Engineer: The target is the bacterial cell division protein ZapA: MNESVNNPVAIEIQIYGQTFKLRAPAHEHDRIRKAAKIVDDTMREVKSAQTTIDSCRLAIQSAFLIALDLLTLKDDIHAEAGLTEEVKRRVDNLTKKIEEFLSSQ

The starting nanobody, numbered sequentially like the target, is: EVQLVESGGGLVQAGGSLRLSCAASGSIRGIRFMGWYRQAPGKQRVVVASILSYGSPGYSNSVKGRFTISRDNAKNTVYLQMNSLKPEDTAVYYCWLKLLGKPPYWGQGTQVTVSS

A model of the two together, with the target as the first chain:
Amino acid sequence: MNESVNNPVAIEIQIYGQTFKLRAPAHEHDRIRKAAKIVDDTMREVKSAQTTIDSCRLAIQSAFLIALDLLTLKDDIHAEAGLTEEVKRRVDNLTKKIEEFLSSQ
Amino acid sequence: EVQLVESGGGLVQAGGSLRLSCAASGSIRGIRFMGWYRQAPGKQRVVVASILSYGSPGYSNSVKGRFTISRDNAKNTVYLQMNSLKPEDTAVYYCWLKLLGKPPYWGQGTQVTVSS
């Protein structure tokens, strides 16, 4: 078994003052730290905007805002794919017109 | 690019009322928060009231029960109804907007002065 690349390695993260001890392959640790930072930043942002919000509502609202971020990013990716295909289609159309002109000479 | 335009500030006697409004315009997508901060002379800018993207308002303890934040989604406008004003409420009031993936946007501020 070639297990060394995927062997879980301990990683510790903090999110809003809470410590989480996880195990994941070492190559995933940077991604896990980035995810923890997104959650921590969102929770601190919600708390700074709504200083009297309780902890349960803070966590739920933060998760909801992150989910909205995900949906917005997904929509942006789909829009970019559509624009790219339209550009390709227009280039193909122009190429065909040039080829028709040259072959008629 | 987003622009914020505040209005409604002014001079009022203690116990009086004012209504602030802030209209957001430009490339507005993914609103997380709209809200109001204030800065009294010689003090730091502090949150007064905020409203989350789907209408969850929050208030600082110093204004609870006296101020009401609301928004008009169709106009991208947030309002601050300020009742029972006190001299301690004297400050420059700033509209604030947070969009997904962007730094916060700030208005230019509107002066509120409460005379005793």

Analyst: Every structure and binding effect discussed here is a computational prediction, not a measurement.

Engineer: The first design mutates the binder's S to M at position 56, in CDR2. The serine hydrogen-bonds to target R57 and, through its backbone, to Q50. What happens?

Analyst: The predicted effect is neutral, so the parent sequence stays. Methionine keeps the backbone bond and trades the R57 bond for packing against target Q61, apparently an even exchange.

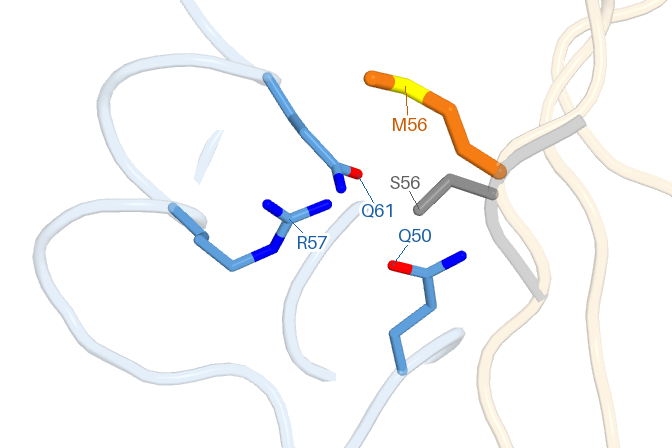
S to M at position 56 near target Q50, R57 and Q61, with the old side chain gray, the new one orange and target residues blue. Throughout, dashed lines are the polar contacts of just the one model drawn; only those that persist from model to model count as bonds in the text.

Engineer: What about S to A at position 56, removing that serine's hydroxyl?

Analyst: It is expected neither to help nor to hurt, and isn't kept. The modelled placement is uncertain, but the hydroxyl seems dispensable.

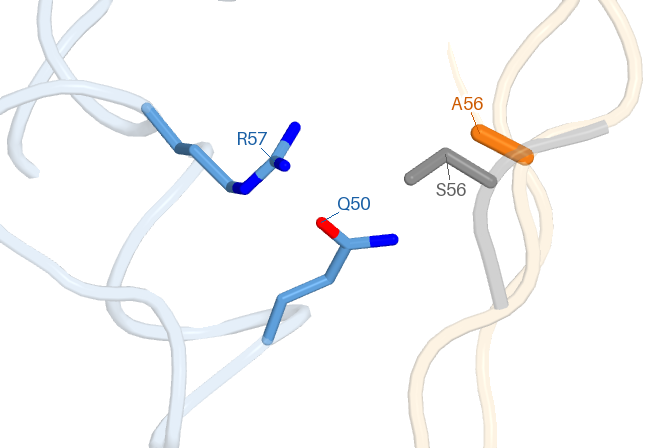
S to A at position 56, with target Q50 and R57.

Engineer: And Y to I at position 59, where the CDR2 tyrosine only grazes target T52?

Analyst: Predicted binding is about the same, and the tyrosine stays. There is no reliable pose to interpret.

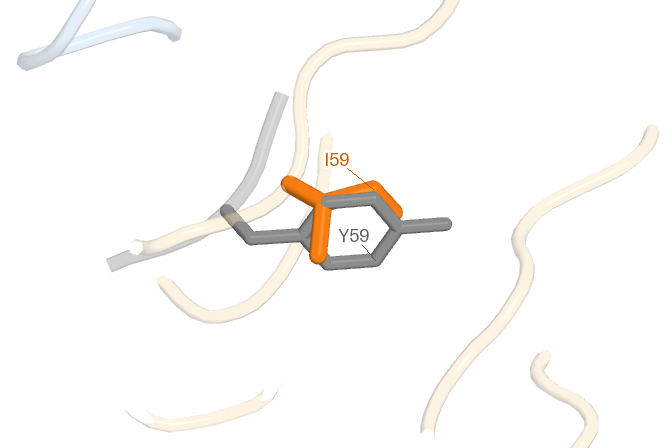
Y to I at position 59, with no target residue near enough to draw.

Engineer: In CDR3, the leucine rests against target D69 and T72. How does L to V at position 100 fare?

Analyst: No real change is predicted, so the parent sequence stands. The shorter valine reaches only D69, and losing T72 seems to cost little.

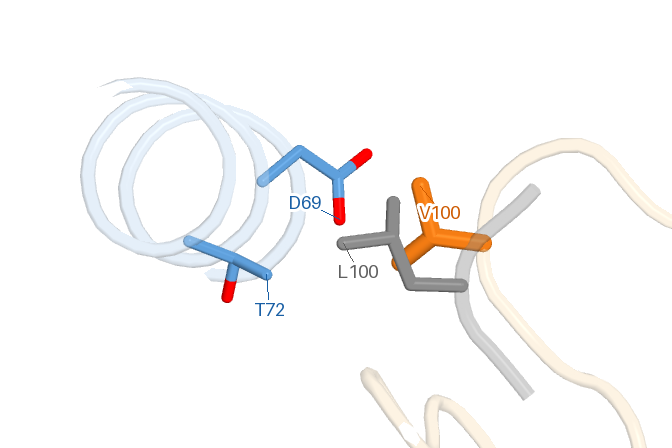
L to V at position 100, with target D69 and T72.

Engineer: Now combine I to V at position 31, S to M at 56, L to F at 100 and P to D at 104. Binder I31 and P104 have no steady contacts; S56 bonds to target Q50 and R57, and L100 touches D69 and T72.

Analyst: This is predicted to stabilize the complex and becomes the parent sequence. M56 packs against target Q61 and F64, and F100 against D69 and L73, while V31 and D104 make no lasting contact. Added hydrophobic contact may outweigh a lost salt bridge from binder K98 to target E45, but no single mutation can be credited.

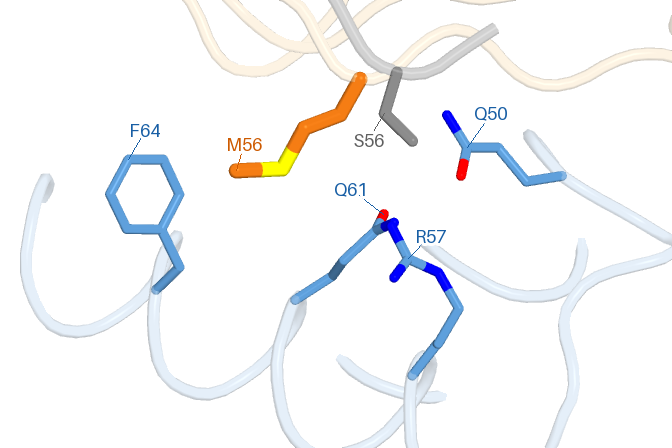
S to M at position 56, with target Q50, R57, Q61 and F64.

Engineer: Take L to N at position 52 with F to L at 100. L52 lies against target Q61, F64 and L65, and F100 against D69 and L73.

Analyst: The predicted effect is strongly negative, and both are dropped. The pose is uncertain, but polar asparagine is plausibly a poor partner for that largely hydrophobic patch.

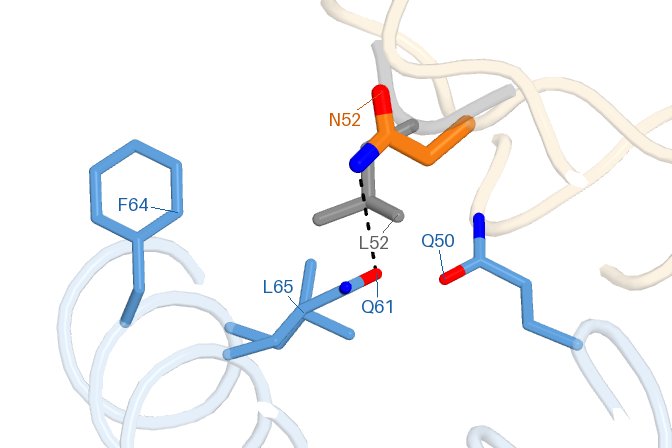
L to N at position 52, with target Q50, Q61, F64 and L65.

Engineer: Consider R to Q at position 32, S to F at 50, S to I at 53 and F to M at 100. R32 forms salt bridges with target E45 and D69, S50 hydrogen-bonds to A49 and Q50, S53 brushes L68, and F100 touches D69 and L73.

Analyst: That is expected to hurt badly, so none carries forward. No dependable pose emerges; losing the charge and crowding the serine's site are both possible causes.

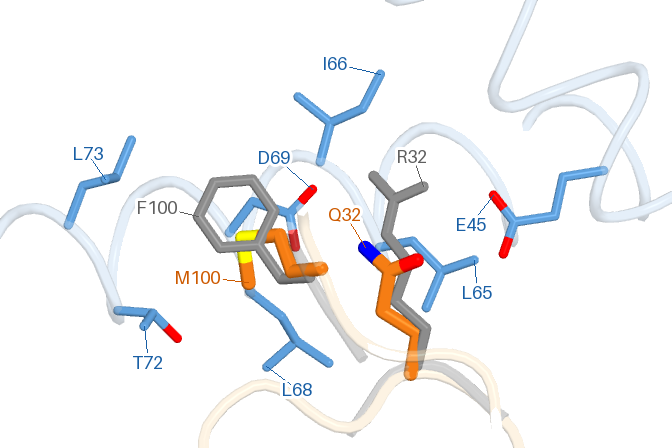
R to Q at position 32 and F to M at 100, overlaid on the parent's pose, with target residues including E45, D69 and L73.

Engineer: What about R to K at position 32 with S to G at 53? The arginine pairs with both target acids, while the serine hardly reaches L68.

Analyst: The predicted effect is positive, making this the parent sequence. K32 keeps the E45 bridge but not D69, and G53 has no steady contact. Binder S50 gains a backbone bond to target Q50, and binder L52 reaches V46. Glycine may let CDR2 settle more closely, though this design doesn't separate the mutations.

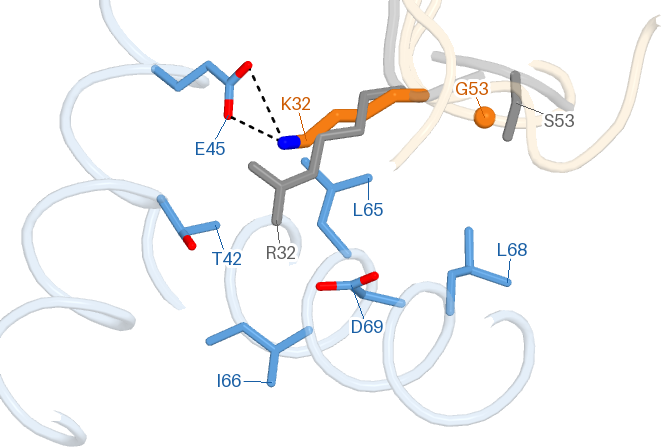
R to K at position 32 and S to G at 53, with target residues including E45, L65, L68 and D69.

Engineer: Next is K to Y at position 32 with G to T at 58. The lysine bridges to target E45, and the glycine skims Q50.

Analyst: They are predicted to destabilize the complex severely and are discarded. Without a trustworthy pose, I can only suspect the missing charge or lost glycine flexibility.

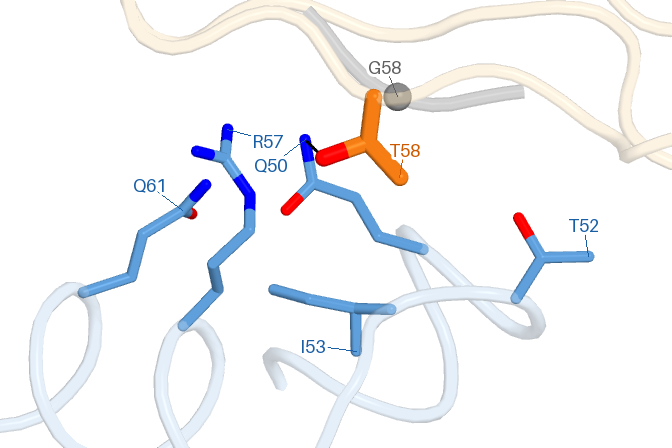
G to T at position 58, with target Q50, T52, I53, R57 and Q61.

Engineer: And I to Q at position 51 with F to P at 100? I51 scarcely meets target Q50, while F100 now covers L65, L68 and D69.

Analyst: The pair is expected to hurt and isn't adopted. Q51 remains marginal, proline makes no steady contact, and binder S50 loses its bonds to target Q50. Both loops probably fit less well.

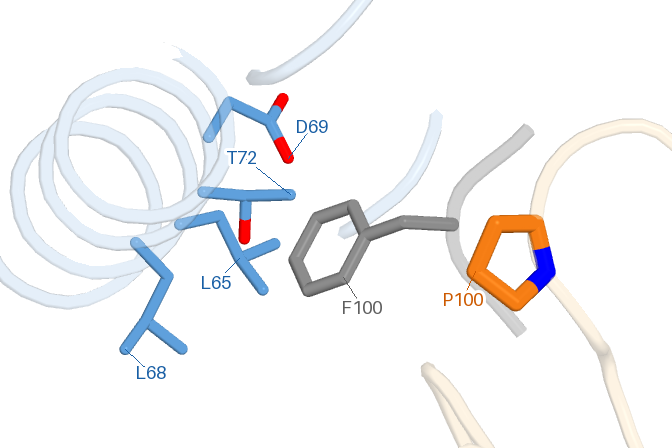
F to P at position 100, with target L65, L68, D69 and T72.

Engineer: Suppose we mutate G to F at position 30, F to P at 33, G to R at 58 and F to G at 100. The glycines graze target T72 and Q50; F33 contacts E45, V46, A49 and L65, and F100 contacts L65, L68 and D69.

Analyst: A large negative effect is predicted, leaving the parent sequence unchanged. The placement is unclear, though removing two aromatic rings would likely strip away much packing.

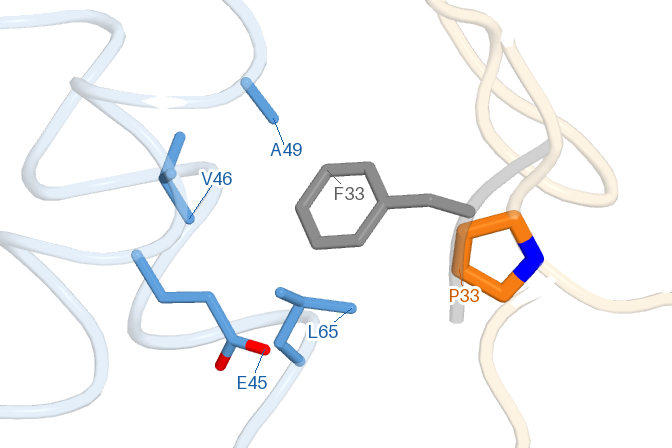
F to P at position 33, overlaid on the parent's pose, with target E45, V46, A49 and L65.

Engineer: How about Y to D at position 54 alone? The tyrosine now only brushes target L68.

Analyst: It is predicted to destabilize the complex, so tyrosine stays. Aspartate hydrogen-bonds to target Q61 and touches F64, but binder L52 loses V46 and F64. A charge beside this hydrophobic patch may cost more than the bond returns.

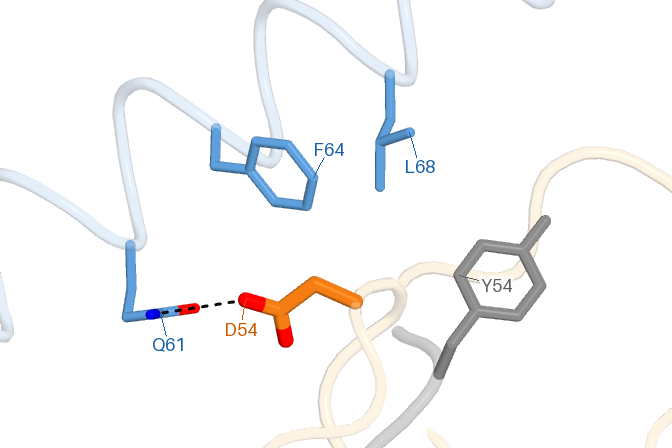
Y to D at position 54, with target Q61, F64 and L68.

Engineer: Now take G to N at position 30, F to H at 33, L to Q at 52 and G to P at 58. The glycines have marginal contacts, while F33 and L52 share target V46 and L65.

Analyst: These are expected to hurt greatly and are set aside. The pose is unresolved, but making both hydrophobic residues polar could undermine the interface's center.

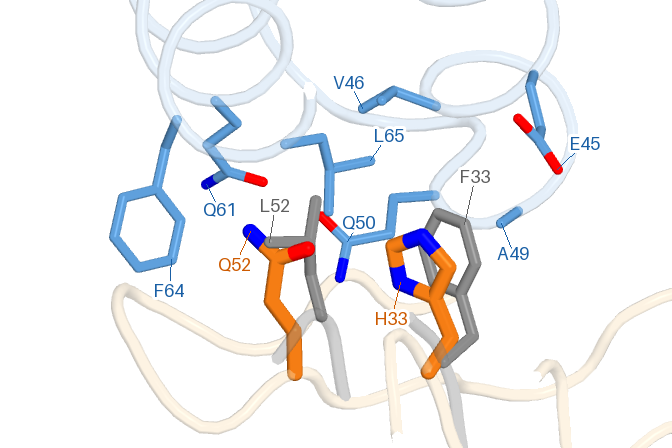
F to H at position 33 and L to Q at 52, overlaid on the parent's pose, with target residues including V46, F64 and L65.

Engineer: What of M to Y at position 56 with Y to L at 59? M56 packs against target Q61 and F64; their backbones bond to Q50 and T52, respectively.

Analyst: The predicted effect is negative, and neither is kept. Both backbone bonds survive, and Y56 engages target R57 instead of F64. Binder F33 and L52 lose hydrophobic contacts, suggesting the bulkier ring disturbs nearby packing.

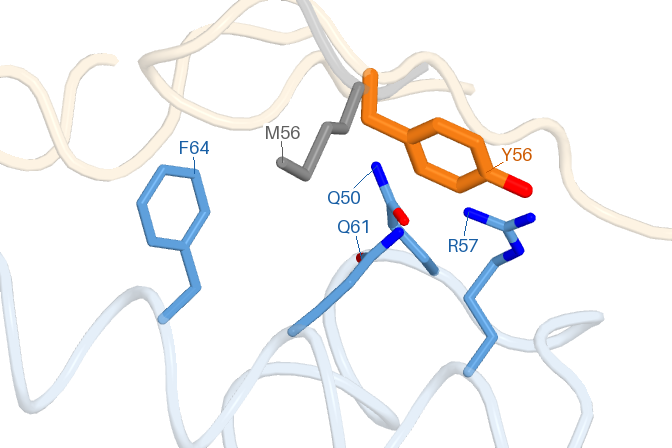
M to Y at position 56, with target Q50, R57, Q61 and F64.

Engineer: And reverting K to R at position 32? The lysine touches target L65 and bridges to E45.

Analyst: This is expected to help and gives a new parent sequence. Arginine's broad charged group bridges both E45 and D69, likely explaining the gain. That also points to G53 as the useful half of the earlier pair.

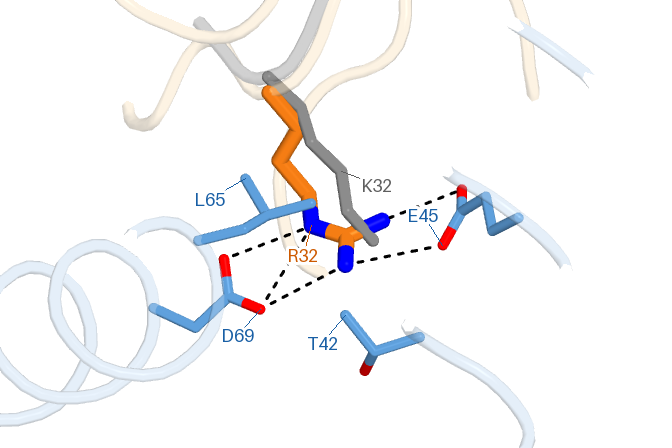
K to R at position 32, with target T42, E45, L65 and D69.

Engineer: Consider G to D at position 30, S to Y at 50, G to E at 53 and F to V at 100. The glycines skim target T72 and L68, S50 bonds to A49 and Q50, and F100 touches D69, T72 and L73.

Analyst: The set is predicted to destabilize the complex sharply and is rejected. No pose is convincing; tyrosine may not fit the serine's space, and added acids may repel the target's own.

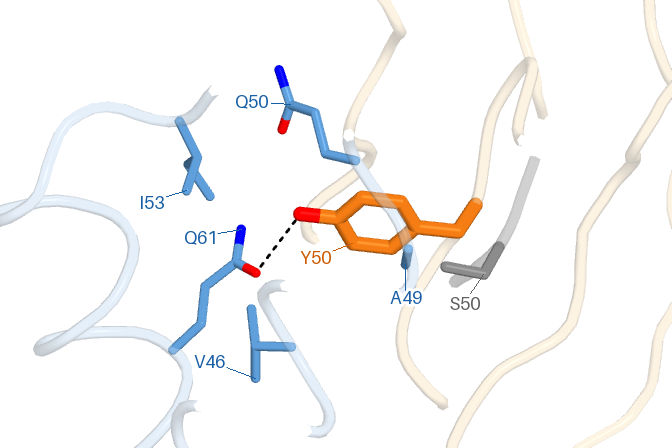
S to Y at position 50, with target V46, A49, Q50, I53 and Q61.

Engineer: What about R to H at position 29 with I to L at 51? R29 forms a salt bridge with target D76, and I51 grazes Q50.

Analyst: The predicted effect is positive, and both enter the parent sequence. Histidine hydrogen-bonds to D76 and lies against target T72, while L51 stays peripheral. The ring may fit better, though leucine could contribute by shaping CDR2.

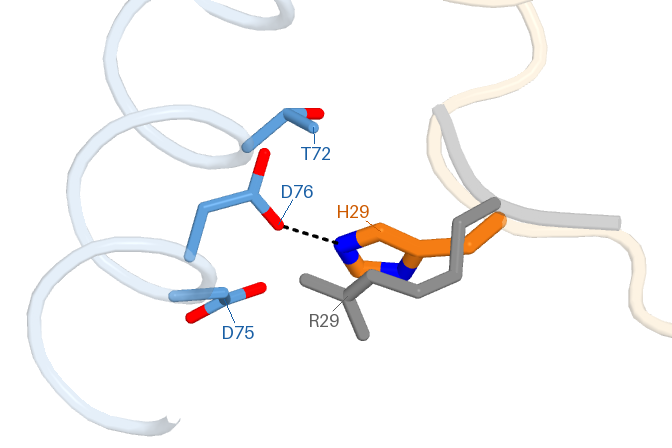
R to H at position 29, with target T72, D75 and D76.

Engineer: Then take S to K at position 50, L to M at 51, L to F at 52 and Y to I at 59. S50 bonds to target A49 and Q50, L51 grazes Q50, L52 contacts V46, Q61, F64 and L65, and Y59's backbone bonds to T52.

Analyst: That is expected to hurt substantially, so the parent sequence holds. K50 bonds to target S48 instead, F52 misses F64, M51 loses contact and I59 loses its bond. Binder F33 also leaves V46 and A49, suggesting the larger side chains force the surfaces apart.

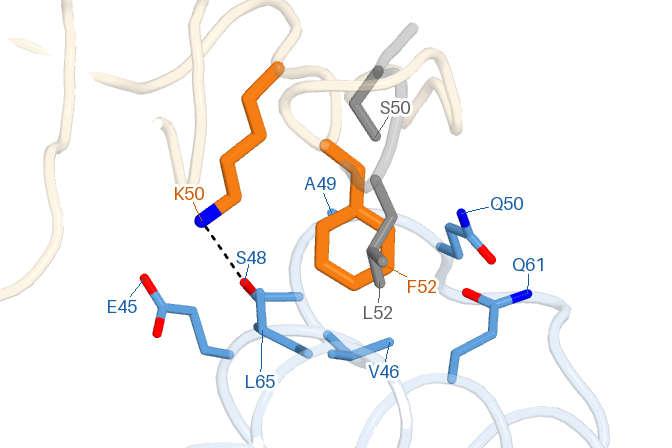
L to F at position 52 and S to K at 50, with target residues including V46, S48, A49, Q50 and L65.

Engineer: Which design is best overall?

Analyst: The one carrying H29, V31, L51, G53, M56, F100 and D104. It is predicted to bind far better than the start, with moderate confidence in its interface: EVQLVESGGGLVQAGGSLRLSCAASGSIHGVRFMGWYRQAPGKQRVVVASLLGYGMPGYSNSVKGRFTISRDNAKNTVYLQMNSLKPEDTAVYYCWLKLFGKPDYWGQGTQVTVSS

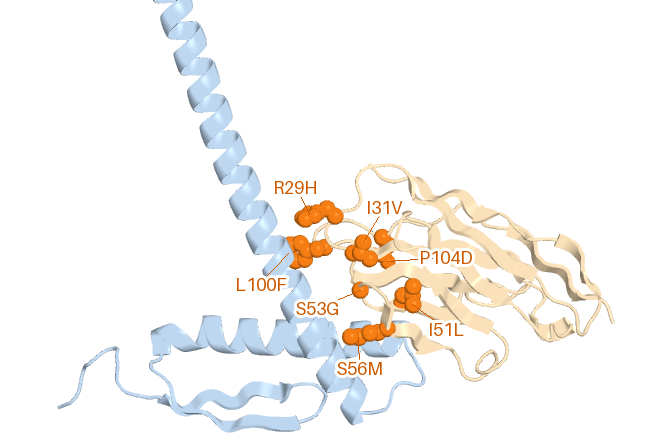
The final complex, with the target pale blue, the binder pale orange and mutated side chains as orange spheres.

Engineer: So what does this target want?

Analyst: The predictions favor hydrophobic binder residues F33, L52 and M56 over target V46, F64 and L65, with F100 reaching T72 and L73. They favor arginine at binder position 32 to bridge target E45 and D69, and a hydrogen-bonding side chain at 29 for D76. CDR2 does best with a small serine at 50, bonding to target A49 and Q50, and glycine at 53.

They disfavor aspartate at binder position 54. Bulk at 50, polar replacements at 33 or 52, an uncharged 32 and replacing G30 or G58 also look risky, although those appear only in combination with other mutations.